# Nanobody substitutions against a Planctomycetota luciferase domain-containing protein

The target is a luciferase domain-containing protein from a Planctomycetota bacterium.

Target sequence: MSLRAEFERRLLAWPGVSLRPSRFGGEVGFWVGEREFAHFHAGNEVDLRLTRAVVRRLRGELRADPRVEISSGGDWVAVRFPRSKSFERALELAWQAYAAHR

Starting nanobody binder, numbered sequentially along the chain: QVQLQESGGGLVQAGGSLRLSCAASEHPETFAGLGWFRQAPGKEREFVAAINLIDDSTYYADSVKGRFTISRDNAKRTQYLQMSSLKPEDTAVYYCAASYLPSDVRNPKEYKYWGQGTQVTVSS

Folding the sequences together gives this model.
């Protein structure tokens, strides 16, 4: 199973998570209720809707991670996870995005 | 950064009850794993109880099953360990712990955030 497929499987196990067309372009997005909190880019990269409050709280560690890019709006992050260690990091950040919207 | 603070420890007679509290600096719902561990003098830290918040399943060490209950109150940003039918063997420092996304909530290595501990002493 690819890392991207495993990431999808893990998020879909979280209460209330569904796959629906993304409001922000791309393929499909991960939604909780009526709020999209994540979607894939090409490859093993995911955009996570952390919100500005969460980004401000985590800014130091986000800026220190070369696999993470903060959006110009300061509310989304893009996270690359080419290997198992970065996969767990991406999952932890995805949980934070999910928790902010559920 | 996450800060955890335990309270509710103390001296209690065997057969008695205590409720430990653990306050978090952020909402408990941001964690997928909440746990309680304990360490007696000269012993290794051991698992006591945990909640997996993805599916709300609870886990207990065999030595405390039926006597201890883990719970949480999101409005108060607090998790609890209700201890009943206490025994002298329960004497230890109790630690609360939290992790954003642990793969095994019983494993202390899965937890990045720990409280400072609260002493529970059960006299015979």

All structures and binding changes described here are computed predictions, not measurements.

## The CDR3 and CDR2 loops

The predicted effect of L101K, in the binder's CDR3, is unfavorable. Neither the starting design nor this variant settles into a reliable pose, so no contacts can explain the cost of trading a hydrophobic side chain for a charged one. The starting design remains the current lead.

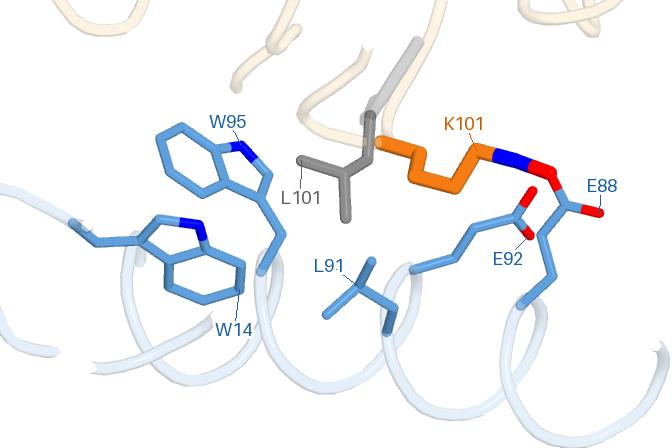
L101K with target W14, E88, L91, E92 and W95, showing the old side chain in gray, the new one in orange and target residues in blue. Each close-up shows one of several predicted models, with close polar atoms joined by dashes; the text counts only contacts that most of the models share.

L53N, in CDR2, is predicted to strengthen binding. The binder now has a credible pose, in which N53 grazes target W95 and R102. Such light contact explains little, though the smaller, polar asparagine may suit the loop better than leucine does. This variant becomes the current lead.

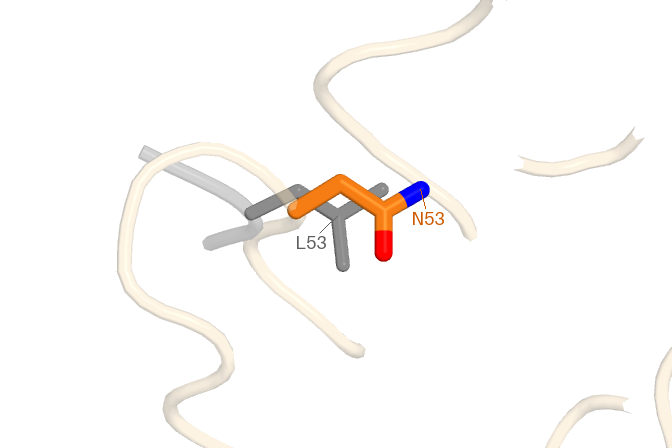
L53N, with no target residue near enough to be drawn.

## CDR1 and CDR2 around target W95

With E29Y in CDR1, binding is expected to fall far below that of the current lead. E29 only brushes target W95 and A99, yet with tyrosine in its place the binder has no dependable pose. A residue can evidently matter more than its direct contacts suggest.

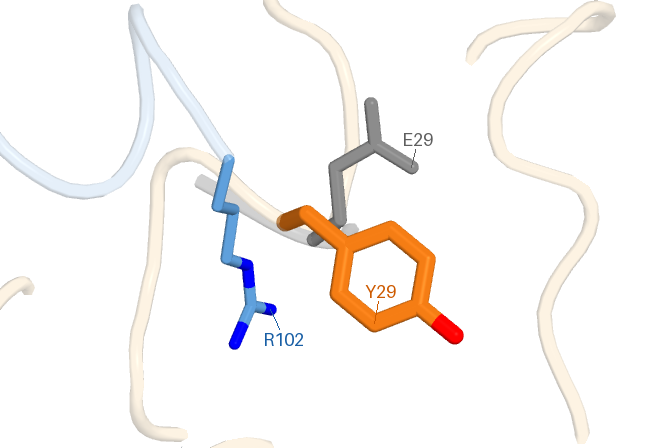
E29Y beside target R102.

The E29W variant is also predicted to perform far worse than the current lead. The light touch on target W95 and A99 again gives way to an uncertain pose. Both aromatic substitutions add bulk and remove a negative charge near target R102, and either change could be responsible. E29 stays.

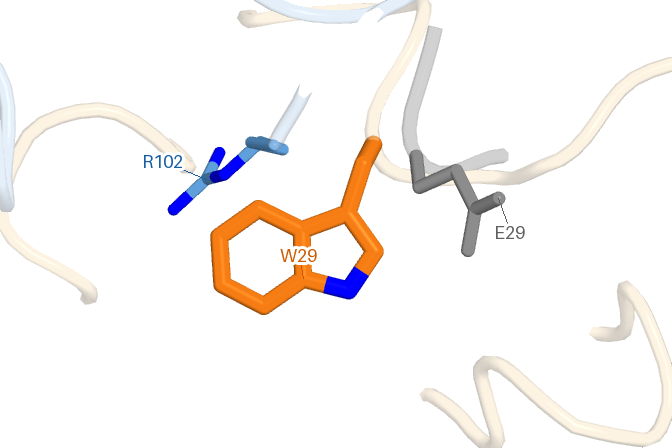
E29W beside target R102.

Swap in D55S, in CDR2, and the modelled binder ends up much stronger. D55 has no consistent contact and S55 merely skims target R10, but the whole pose shifts. Binder E29 gains a backbone hydrogen bond to target W95, binder T30 moves its backbone hydrogen bond from W95 to target Q96, and binder N53 now packs against W95. Meanwhile, binder E26 gives up its packing and salt bridge with target R57.

The benefit seems to come from reseating the binder, perhaps because CDR2 no longer carries this negative charge toward a face bearing target E88 and E92. The current lead now contains L53N+D55S.

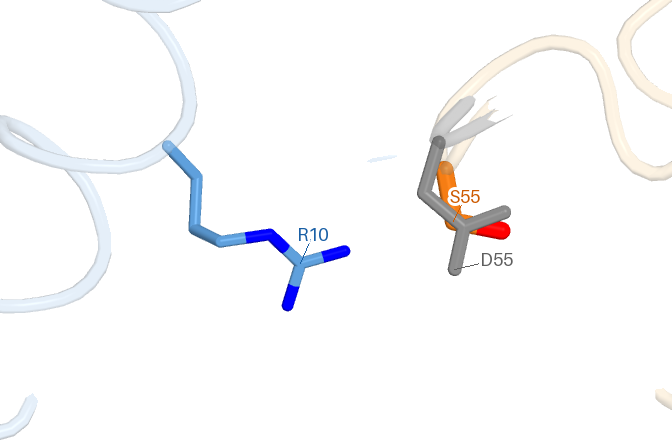
D55S near target R10, with the earlier binder laid onto the new pose.

The computed effect of T30A, in CDR1, is about neutral. Alanine keeps the backbone hydrogen bond to target Q96, which suggests that threonine's hydroxyl and methyl groups add little. A salt bridge appears between binder E29 and target R102 without a clear benefit, and the current lead keeps T30.

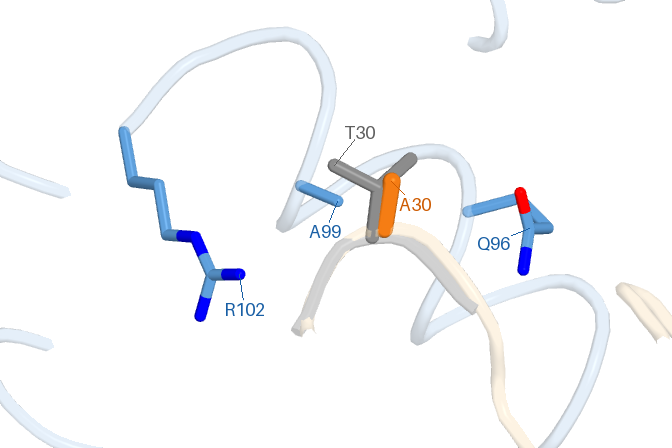
T30A with target Q96, A99 and R102.

## CDR3 at target R57, L58 and Q96

Y100R is predicted to weaken binding sharply. In the current lead, Y100 hydrogen-bonds to target R57, packs against target R57, L58 and Q96, and makes a backbone hydrogen bond to Q96. With arginine, no reliable pose remains. Losing the ring and placing a positive charge beside R57 could both contribute.

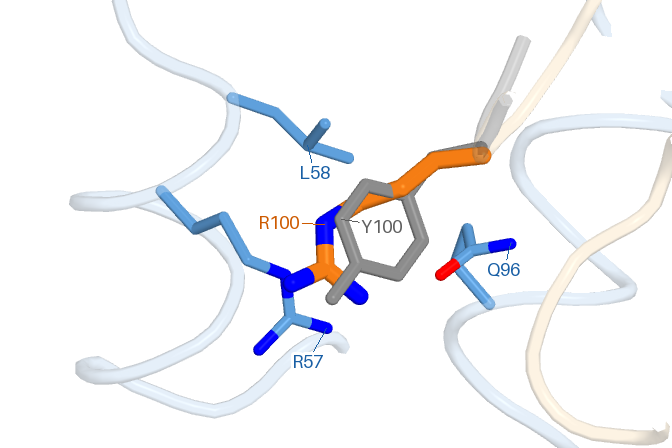
Y100R laid onto the earlier design's pose, with target R57, L58 and Q96.

With Y100G, binding is expected to drop steeply relative to the current lead, and the pose again becomes uncertain. Glycine has no side chain to lay against target R57, L58 and Q96, and it makes the loop more flexible. Since it adds no charge, repulsion cannot be the whole story at this position.

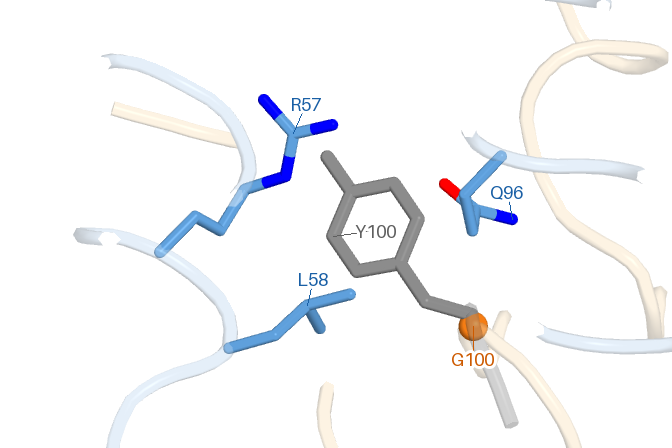
Y100G laid onto the earlier design's pose, with target R57, L58 and Q96.

Against the target, the Y100Q variant is predicted to perform far worse than the current lead. Glutamine could in principle hydrogen-bond to target R57 as tyrosine does, but the binder finds no convincing pose. A flexible polar group is apparently a poor replacement for a broad, rigid ring.

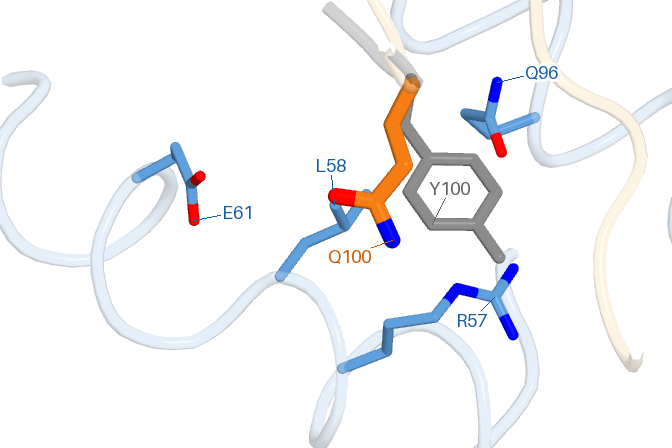
Y100Q laid onto the earlier design's pose, with target R57, L58, E61 and Q96.

Swap in Y100L and the binder is predicted to be much weaker. Here the pose survives: leucine packs against target R57, L58 and Q96 and keeps the backbone hydrogen bond to Q96, but it cannot hydrogen-bond to R57. Hydrophobic bulk seems enough to hold the arrangement, while tyrosine's flat ring, reach or hydroxyl supplies something more. Y100 is retained.

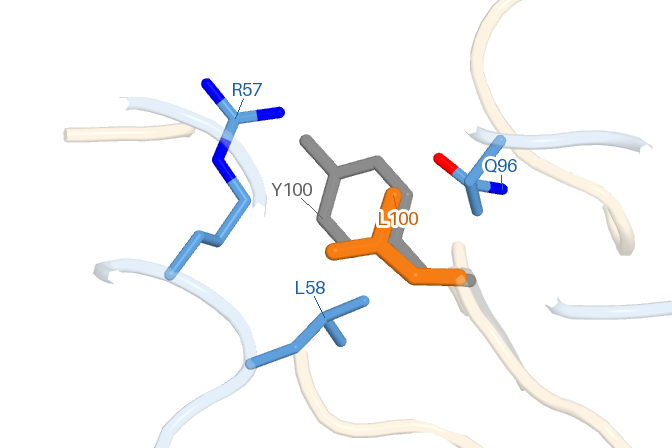
Y100L with target R57, L58 and Q96.

## CDR1 and the neighboring CDR2

The predicted effect of F31L, in CDR1, is unfavorable. F31 lightly touches target W95 and Q96, whereas leucine reaches only W95. Binder I54 gains packing against target L91, but binder E29 loses its backbone hydrogen bond to W95. The phenylalanine may therefore help shape CDR1 for its neighbors, and it stays.

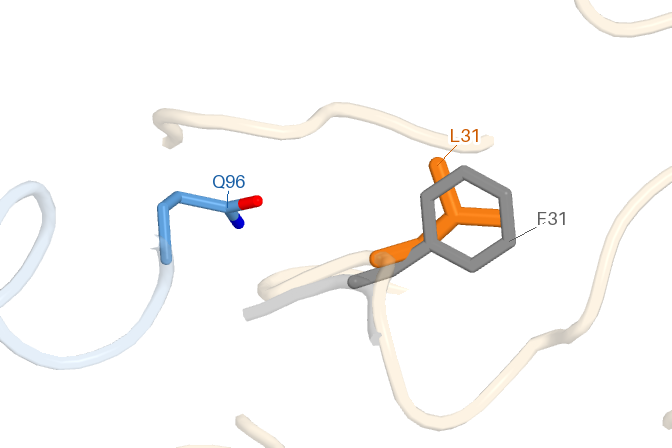
F31L beside target Q96.

N53G is predicted to weaken binding greatly. N53 rests against target W95, while glycine makes no lasting contact. The losses spread to the binder's other loops: E29 loses a backbone hydrogen bond to target R102, Y100 its packing against target Q96, and S103 a hydrogen bond to target R89. As both leucine and glycine fare worse here, asparagine's intermediate size and polarity may help seat the whole binder.

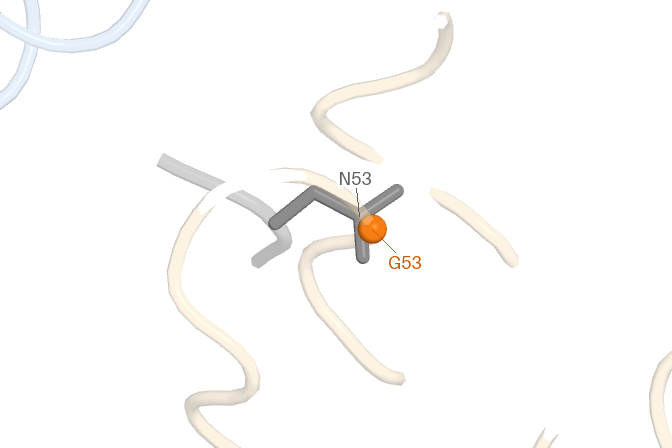
N53G with the earlier binder laid onto the new pose and no target residue near enough to be drawn.

With T30L, binding is expected to decrease relative to the current lead. The backbone hydrogen bond to target Q96 persists, and the contacts do not account for the decline. Given that alanine is tolerated, the position may simply favor a small side chain. T30 stays.

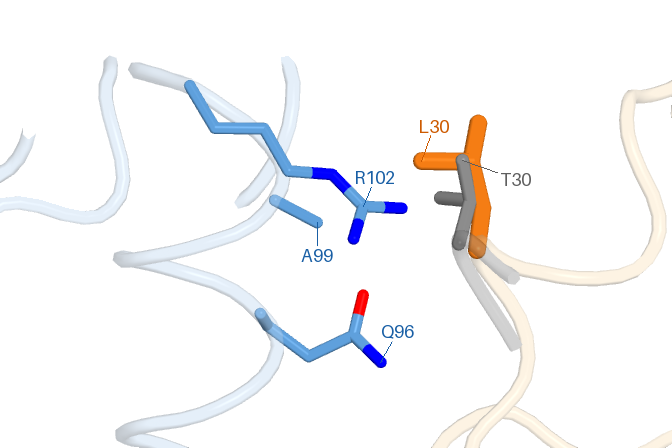
T30L with target Q96, A99 and R102.

The E26W variant, in CDR1, is predicted to perform far worse than the current lead. Since the pose shifted, E26 has only grazed target R57, yet tryptophan leaves the binder without a trustworthy pose. As at position 29, a large ring replaces an acid near a target arginine, so lost attraction and crowding are both plausible causes.

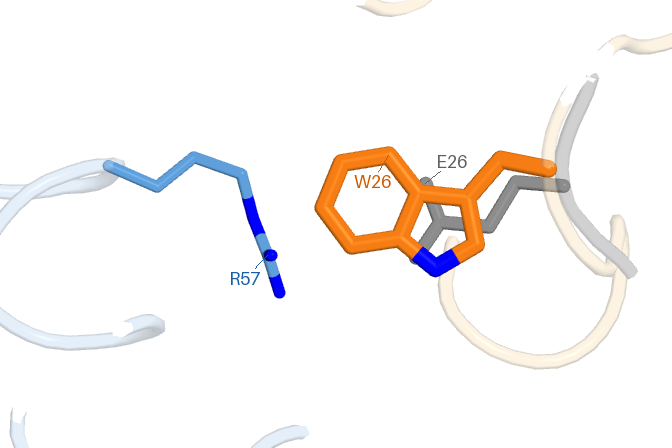
E26W laid onto the earlier design's pose, with target R57.

## CDR3 and CDR2 along the target's helices

Swap in L101F and the modelled binder ends up weaker. L101 nestles among target L58, E61, R89, E92 and L93, and phenylalanine packs against the same residues. Binder S103, however, loses its hydrogen bond to R89, and a new salt bridge from binder E29 to target R102 does not make up the difference. The larger ring may fit this site less neatly and displace the adjoining part of CDR3.

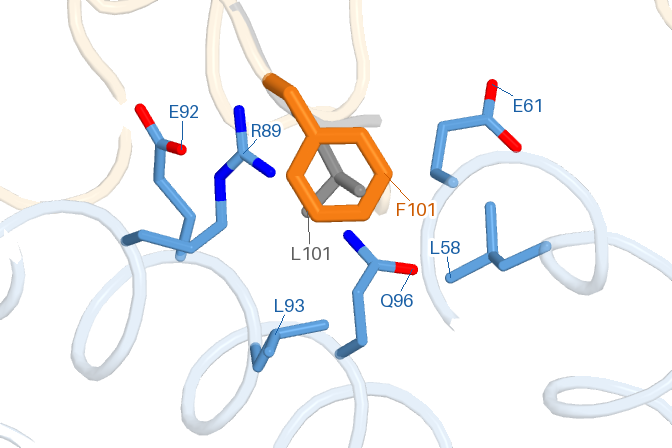
L101F among target L58, E61, R89, E92, L93 and Q96.

The predicted effect of L101Q is strongly unfavorable. Glutamine is close to leucine in size but polar, and the packing gives way to an unresolved pose. Although charged residues line this site, target L58 and L93 and the carbon stems of those charged side chains probably make it largely hydrophobic. That reading also fits the earlier lysine result. The current lead keeps L101.

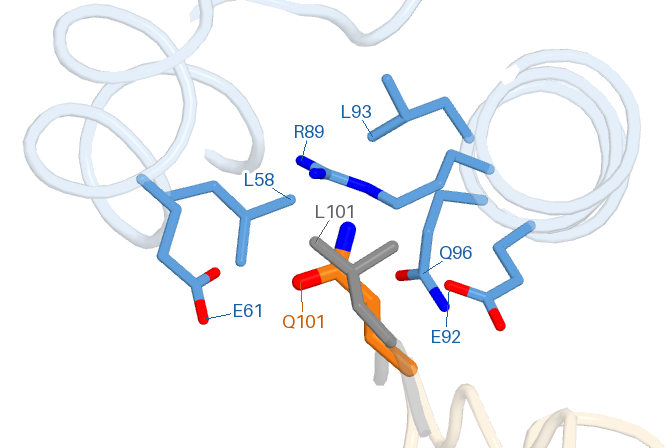
L101Q among target L58, E61, R89, E92, L93 and Q96.

S55V is predicted to leave binding essentially unchanged. Valine skims target R10 just as serine does, and the salt bridge between binder E29 and target R102 appears again with no net gain. Serine's hydroxyl thus looks dispensable, which supports the inference that D55S helps by removing aspartate. S55 remains in the current lead.

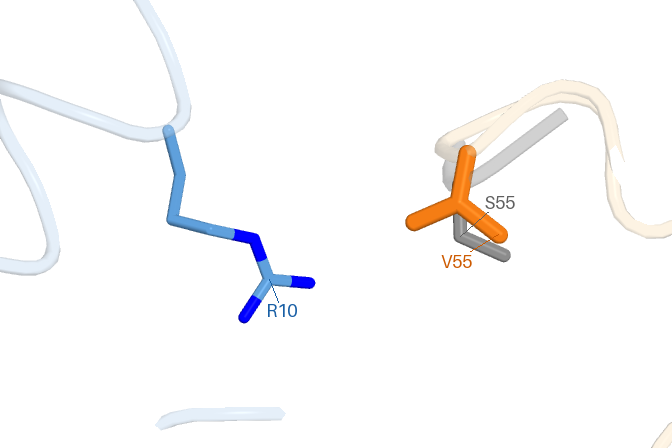
S55V near target R10.

With Y100H, binding is expected to fall well below that of the current lead, a large loss. Histidine preserves the packing against target R57, L58 and Q96 and the backbone hydrogen bond to Q96, and binder E29 gains packing against target R102. As with leucine, though, the hydrogen bond to R57 is missing. A smaller ring apparently cannot match tyrosine's reach and surface, so Y100 stays.

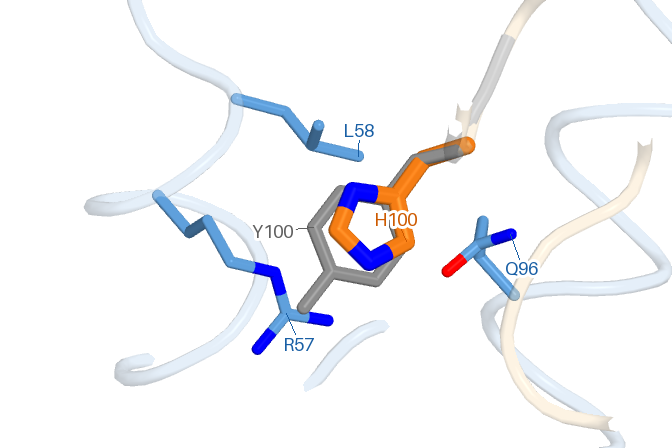
Y100H with target R57, L58 and Q96.

The I54M variant, in CDR2, is predicted to perform better than the current lead. I54 packs against target W14, E92 and W95. Methionine keeps all of these, extends to target L91 and adds a backbone hydrogen bond to W14. Its longer, unbranched side chain probably follows this largely hydrophobic patch more closely. The substitution is carried forward.

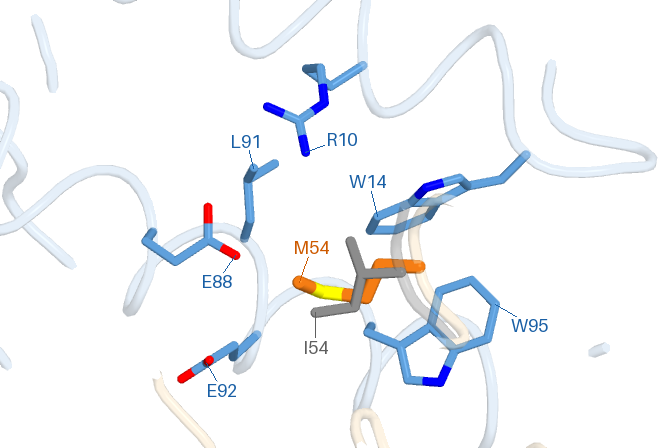
I54M with target R10, W14, E88, L91, E92 and W95.

## What the target wants from a binder

The best design overall is L53N+I54M+D55S, with all its substitutions in CDR2. It has a confidently modelled interface and is predicted to bind far better than the starting nanobody.

Final sequence: QVQLQESGGGLVQAGGSLRLSCAASEHPETFAGLGWFRQAPGKEREFVAAINNMSDSTYYADSVKGRFTISRDNAKRTQYLQMSSLKPEDTAVYYCAASYLPSDVRNPKEYKYWGQGTQVTVSS

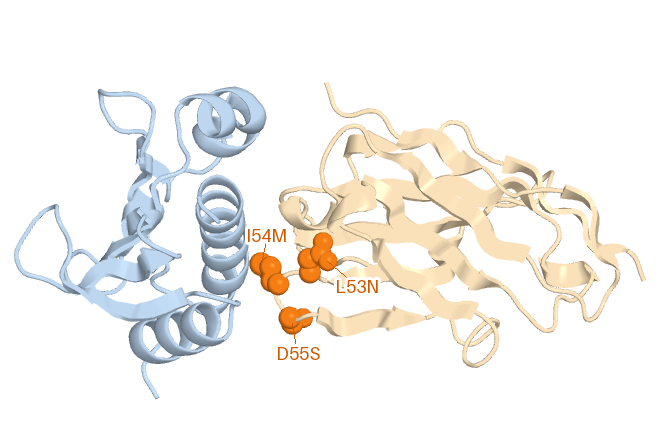
The whole final complex, with the target in pale blue, the binder in pale orange and the side chains that differ from the start as orange spheres.

In the binder's CDR3, the predictions favor tyrosine at 100, lying against target R57, L58 and Q96, and leucine at 101, in the site around target L58 and L93. Every replacement tried at these positions fares worse. The hydrogen bond from Y100 to R57 is not seen in the final model, so the ring's size and fit may matter as much as its hydroxyl. Nearby, binder P102 packs against target E92, binder S103 hydrogen-bonds to target R89 and E92, and binder K112 forms a salt bridge with target E61, though none of these was varied.

In CDR2, the predictions favor asparagine at 53 against target W95, a long, flexible hydrophobic residue at 54 across target W14, L91, E92 and W95, and a small, uncharged residue at 55. CDR1 contributes backbone hydrogen bonds, from binder E29 to target W95 and R102 and from binder T30 to target Q96. That loop does best with its glutamates at 26 and 29, a small residue at 30 and phenylalanine at 31.

The choices the predictions disfavor are large aromatics at binder positions 26 and 29, leucine at 30 or 31, leucine or glycine at 53, aspartate at 55, any of the tested departures from tyrosine at 100, and polar, charged or bulkier side chains at 101.